# Mutating a minibinder against a helix-turn-helix regulator

The target was a helix-turn-helix transcriptional regulator from Corynebacterium, possibly a single domain of it: MNTLYSPGAIPVFELRHRVRLAREHASLSQGELAEASGLSRPGIAKIEQGSTKPRRTTLLLIALATGVDSYWLETGESPKTNAFRAPHPPDEHTS

The starting design was an 82-residue minibinder: DEEFERVAAMAPEILEAMIEEEEEEEEEDWYQNLRAYDTGGSPSYRTRSLTTRSPSGRIYILIIAYRRGGRRRAFVDIYRLQ

Backbone model:
């Protein structure tokens, strides 16, 4: 319950950080991402600054354009089968 | 083609998200005259096209059609250019 270790804060990547990471992963400028996703360049910039919360359609188009997993982009979670699934078929998880 | 399969797997999610956004926009009412156009014949059907460029540089066009307000009989067709 209590942990006596205080190893320092672990910041969480917010959506704005993941959108920027996705864009840079695809080697796109903000203008190029806007063109590729059908959005405006100022809209991309506002999303990356955290000034605007994008609609889900917007995130899905960004994920398509950048090649990143849409679930990860939207949630920050692992993209496997919605996180939690071992890649192995049934229950082999011998600890 | 793995990229096409990713686009095809995402298309239903895009369709669902568009339907949800359309229902929300109808409550605001100001979008229906600007964005609602119907090329499918039925007054309650909507058709939209989305164009995206993938990381490989290919252009995918998603043609999305869905029925507003009723049962969700919706379709998405995917066209790959190049």
């Amino acid at each position: 319950m209590n942990t006596l270790y205080s190893p320092g804060a672990i910041p969480v990547f917010e959506l704005r950080h993941r959108v920027r990471l996705a864009r840079e992963h695809a080697s796109l400028s903000q203008g190029e991402l806007a063109e590729a996703s059908g959005l405006s360049r100022p809209g991309i910039a506002k999303i990356e600054q955290g000034s605007t919360k994008p609609r889900r359609t917007t995130l899905l188009l960004i994920a398509l354009a950048t090649g990143v997993d849409s679930y990860w982009l939207e949630t920050g979670e692992s993209p496997k089968t919605n996180a939690f699934r071992a890649p192995h078929p049934p229950d082999e998880h011998t600890s | 083609d793995e990229e096409f399969e990713r686009v095809a797997a995402m298309a239903p999610e895009i369709l669902e998200a568009m339907i949800e956004e359309e229902e929300e926009e109808e409550e605001e009412d100001w979008y229906q005259n600007l964005r609602a156009y119907d090329t499918g014949g039925s007054p309650s059907y909507r058709t939209r096209s989305l164009t995206t460029r993938s990381p490989s540089g290919r252009i995918y066009i998603l043609i999305i059609a869905y029925r507003r307000g009723g049962r969700r009989r919706a379709f998405v067709d995917i066209y790959r250019l190049q």

The target site combined a nonpolar helical surface (Leu60, Ala63, Leu64, Ala65) with a polar patch (Arg55, Arg56, Thr57) and exposed backbone at Ala36, Gly67 and Val68. The binder's first helix lay across it, from Arg6 to Glu21, while its second strand and following loop contributed Thr52, Arg53 and Pro55. All structures and binding effects here were computed, not measured.

Each design was compared with the parent sequence, meaning the best design up to that point. Mutations always refer to the binder.

## Design 1: R6Q and E13D

With R6Q and E13D, predicted binding was reduced. In the parent's first helix, Arg6 had hydrogen-bonded to the backbone of target Val68, and Glu13 had formed a salt bridge with target Arg56. Both replacements were shorter, so lost reach may have mattered, but the variant could not be placed reliably on the target.

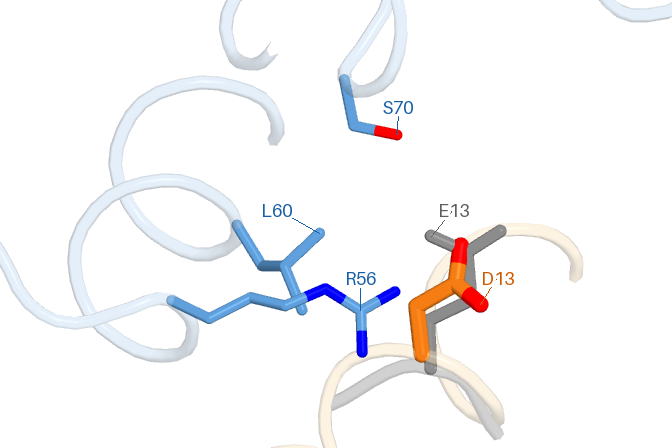
E13D is overlaid on the parent's pose near target Arg56 and Leu60, with the old side chain gray, the new one orange and target residues blue. Here and below, any dashes link polar atoms that lie close in one sampled model; the text goes by what most predictions agree on, which may be fewer bonds.

## Design 2: V7A and A17R

The pair V7A and A17R came out far behind in the prediction, and its binding mode was uncertain. In the first helix, Val7 had rested against target Leu64, and Ala17 against target Arg56 and Thr57. Alanine offered less nonpolar surface, while arginine brought bulk and positive charge toward another arginine. Either could have been responsible.

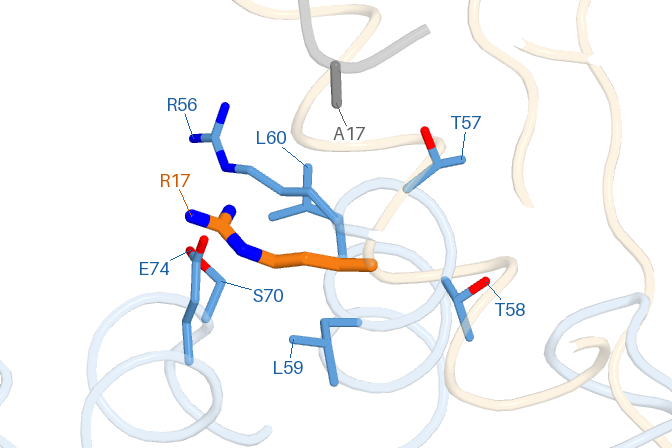
A17R is overlaid on the parent's pose near target Arg56, Thr57 and Leu60.

## Design 3: W30E and I59E

W30E and I59E left predicted binding essentially unchanged. Neither position, in the second helix and third strand respectively, engaged the target consistently before or after, which may explain why charges were tolerated. Binder Met18 gained contact with target Thr57, but the parent sequence was kept.

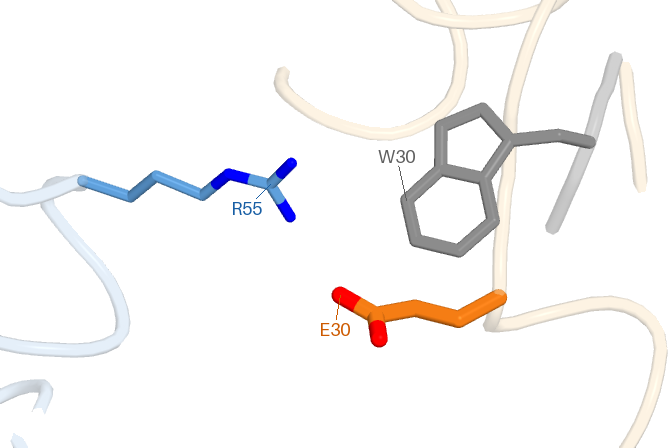
W30E is shown near target Arg55, with the old binder overlaid on the new pose.

## Design 4: V7L and E21Q

Predicted binding was greatly reduced by V7L and E21Q, and no dependable pose emerged. Binder Glu21 had hydrogen-bonded to target Thr57 and to the backbone of Arg56 and Thr57. Neutral glutamine generally accepts such bonds less strongly than a carboxylate. Leucine might also have fitted poorly where Val7 had met target Leu64.

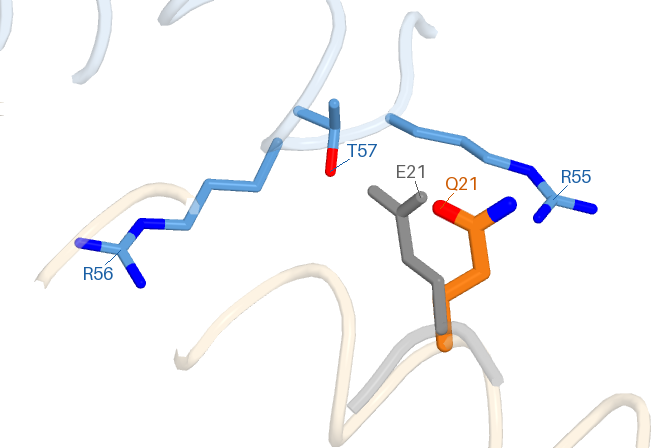
E21Q is overlaid on the parent's pose beside target Arg55, Arg56 and Thr57.

## Design 5: R6Q and P55T

Combining R6Q with P55T put the design far behind in the prediction, with its position on the target unresolved. Binder Arg6 and the loop residue Pro55 had both touched target Gly67, and Pro55 had also covered Ala65 and Thr66. Losing arginine's reach and proline's rigidity may have loosened this end of the interface.

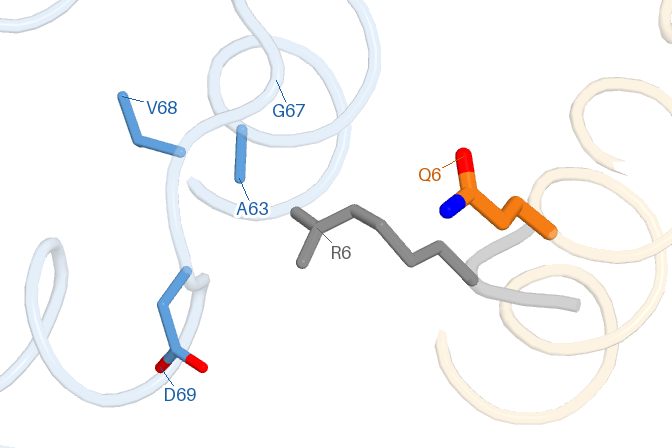
R6Q is shown near target Ala63, Gly67, Val68 and Asp69.

## Design 6: E13F and Y31W

For E13F with Y31W, predicted binding was reduced and the pose was uncertain. Binder Glu13 had lain against target Leu60 while pairing with Arg56, a space that a rigid aromatic ring might have suited poorly. Tyr31, in the second helix, had made no lasting contact, although an indirect effect of tryptophan could not be excluded.

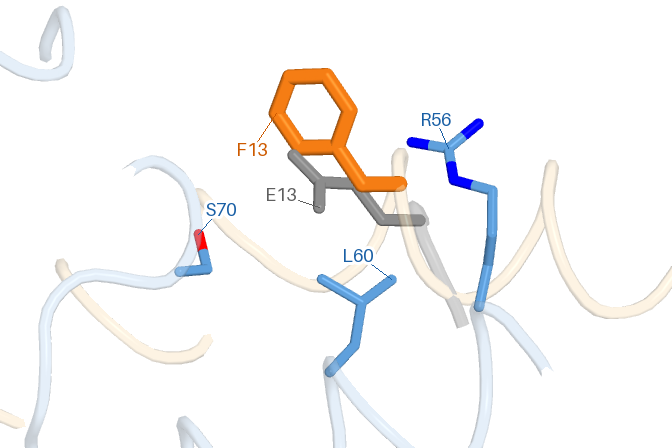
E13F is shown near target Arg56, Leu60 and Ser70.

## Design 7: T52V and S54L

With T52V and S54L, predicted binding was greatly improved. In the second strand, Thr52 had touched target Leu64 and hydrogen-bonded to the backbone of Ala36. Valine, similar in shape but lacking the hydroxyl, gave up that bond and lay against target Leu64 and Ala65. Binder Ser54 had only grazed those residues, whereas Leu54 settled against Leu64.

Covering this nonpolar patch with hydrocarbon probably outweighed the lost bond, though neither mutation was tested alone. The first helix also adjusted: Met18 gained contact with target Thr57, while Met10, Glu13 and Ala17 lost contact with target Ala63, Leu60 and Thr57, respectively. This design became the parent sequence.

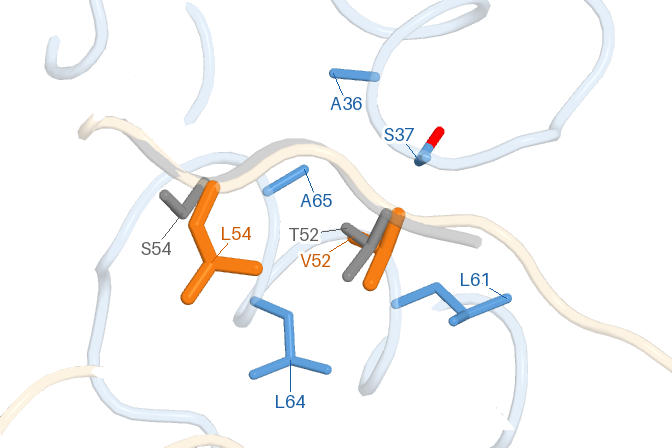
T52V and S54L are shown with target Ala36, Leu61, Leu64 and Ala65.

## Design 8: E21M and P55Y

E21M together with P55Y fell far behind the new parent in the prediction and lacked a trustworthy pose. Methionine could not reproduce the hydrogen bonds from binder Glu21 to target Arg56 and Thr57. Tyrosine put a large ring where compact Pro55 had met target Ala65 and Thr66. Both were plausible causes.

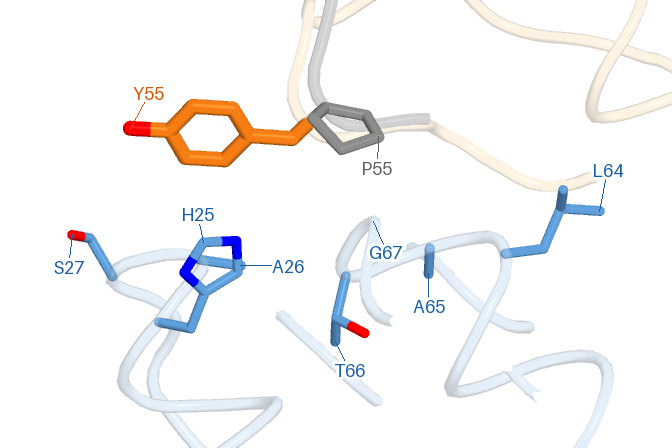
P55Y is shown near target Leu64, Ala65, Thr66 and Gly67.

## Design 9: I59R and F75R

Predicted binding was improved by I59R and F75R. These positions, in the third and fourth strands, had no persistent target contact either as hydrophobic residues or as arginines, so the contacts did not explain the gain. An effect on the binder's own fold or charge was possible. Both mutations were carried into the parent sequence.

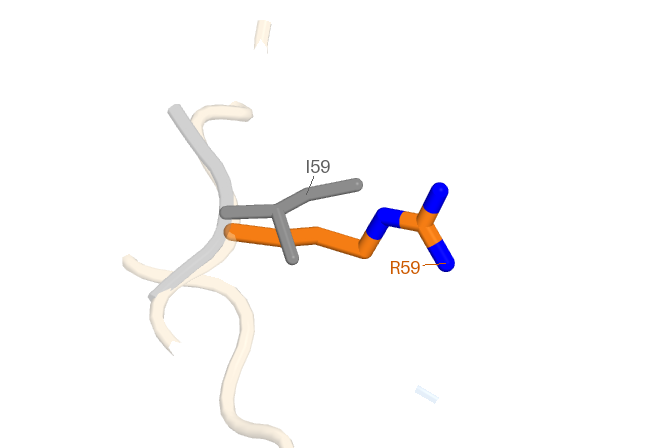
I59R is shown with the old binder overlaid on the new pose and no target residue close enough to draw.

## Design 10: T39E and A74V

The design carrying T39E and A74V came out behind in the prediction. Neither the first-strand position 39 nor the loop position 74 held the target before or after. The pose nevertheless shifted, bringing binder Tyr31 against target Thr57 and Leu61, and binder Gln32 into a backbone hydrogen bond with target Gly38. New contacts thus did not guarantee a better prediction.

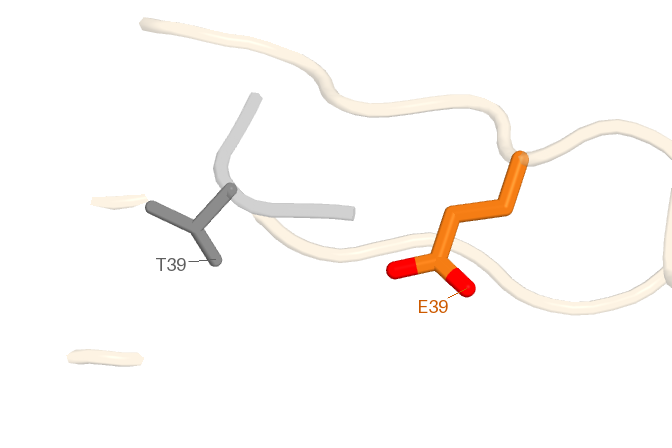
T39E is shown with the old binder overlaid on the new pose and no target residue within drawing range.

## Design 11: A11S and A74V

When A11S accompanied A74V, predicted binding was greatly reduced and the binder could not be positioned with confidence. Neither alanine had touched the target consistently, leaving no direct explanation. Serine favors helices less than alanine and might have unsettled the first helix. A74V had now appeared in two setbacks, but never alone.

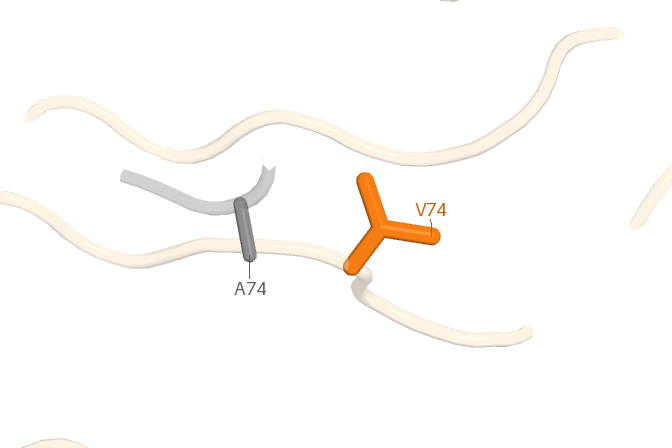
A74V is overlaid on the parent's pose, with no target residue near enough to draw.

## Design 12: Q32L and R58L

Q32L and R58L reduced predicted binding. The loop position 32 and third-strand position 58 lacked stable target contacts in both parent and variant, so the cause was unclear. Unlike Leu54, these leucines added nonpolar surface without finding a partner on the target.

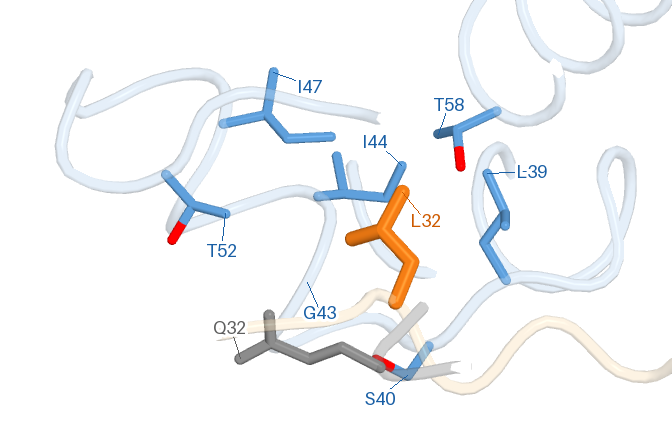
Q32L is shown near target Leu39, Ser40, Gly43 and Ile44.

## Design 13: D1L and E21H

With D1L and E21H, the design came out behind in the prediction. The binder's first residue made no lasting contact in either form. His21 still touched target Arg55 and hydrogen-bonded to Thr57, but lost the bonds Glu21 had made to the backbone of Arg56 and Thr57. Binder Met18 also lost contact with target Thr57. This suggested that histidine only partly replaced the carboxylate.

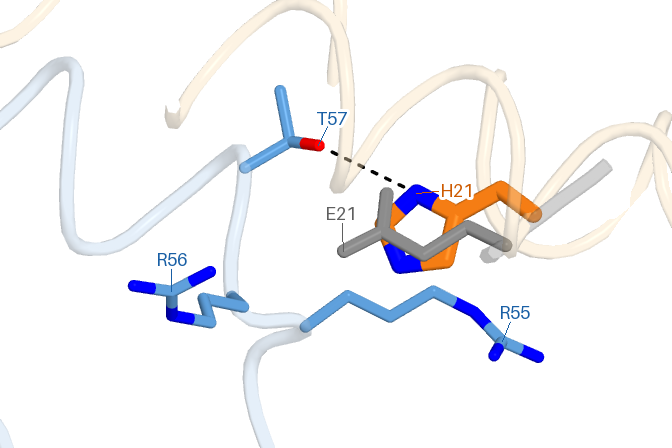
E21H is shown beside target Arg55, Arg56 and Thr57.

## Design 14: G41A and I64F

Predicted binding was about unchanged after G41A and I64F, so the parent was retained. Neither the loop position nor the third-strand position engaged the target, yet the pose moved. Binder Val52 left target Leu64 and Ala65, while binder Arg6, Asp29 and Trp30 gained contacts with target Leu64, Ser40 and Gly43, respectively. The gains and losses may have balanced.

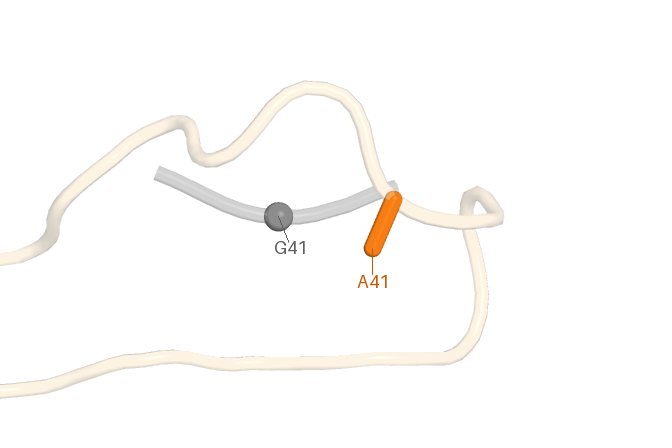
G41A is shown with the old binder overlaid on the new pose and no target residue close enough to appear.

## Design 15: Y31P and G70S

Y31P with G70S came out level with the parent in the prediction and was not adopted. Proline can disrupt a helix, and replacing glycine can strain a loop. Here neither position had a regular target partner before or after, which perhaps allowed both changes to be tolerated.

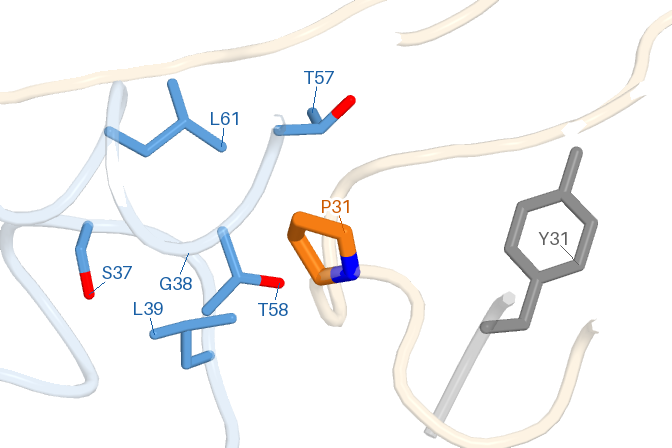
Y31P is shown near target Gly38, Thr57 and Leu61, with the old binder overlaid on the new pose.

## Design 16: E13M and E23A

E13M and E23A left predicted binding largely unchanged, and the parent stayed. In the first helix, Met13 exchanged the salt bridge with target Arg56 for nonpolar contact with Leu60, while position 23 remained uninvolved. The salt bridge therefore appeared replaceable. Length and flexibility, shared by glutamate and methionine but not by aspartate or phenylalanine, may have mattered more than charge.

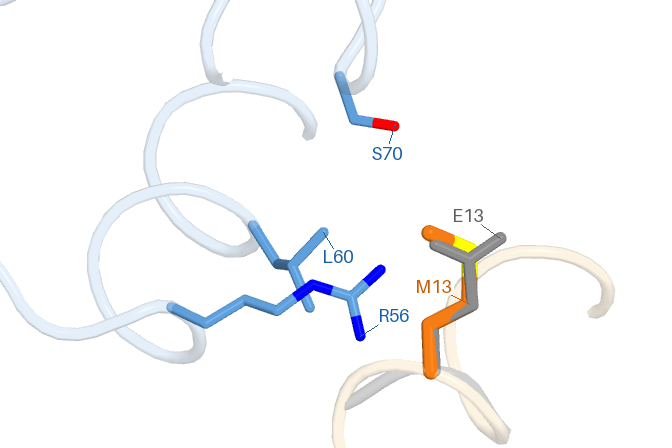
E13M is shown near target Arg56, Leu60 and Ser70.

## What this target wants from a binder

Design 9 was the best overall, carrying T52V, S54L, I59R and F75R. It came out far ahead of the starting design in the prediction, with a confidently modelled interface.

Its sequence was: DEEFERVAAMAPEILEAMIEEEEEEEEEDWYQNLRAYDTGGSPSYRTRSLTVRLPSGRRYILIIAYRRGGRRRARVDIYRLQ

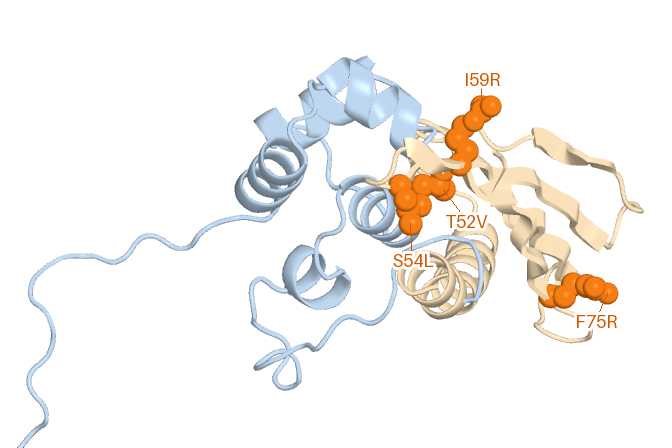
The final complex is shown with the target pale blue, the binder pale orange and side chains that differ from the start as orange spheres.

The predictions favored nonpolar coverage of target Leu60, Leu64 and Ala65. The largest gain came with binder Val52 and Leu54 together, which joined Met10, Ile14 and Pro55 on this surface. Binder position 13, between target Leu60 and Arg56, accepted a long, flexible side chain, whether charged or neutral.

At the target's polar patch, the predictions favored glutamate at binder position 21 to accept hydrogen bonds from Arg56 and Thr57, with small Ala17 and nonpolar Met18 nearby. In the final model, binder Glu24 also formed a salt bridge with target Arg55, against which Trp30 rested. Elsewhere, binder Arg6 reached the backbone of target Gly67 and Val68, binder Arg53 paired with target Glu35 and the Ala36 backbone, and binder Arg35 made a backbone hydrogen bond with target Gly38. Arg59 and Arg75 were favored together without an evident contact.

The predictions argued against replacing binder Arg6, Val7, Glu21 or Pro55, putting arginine at 17, using a short or aromatic residue at 13, or introducing Val74. Because every mutation came paired with another, these cautions were inferences from combinations.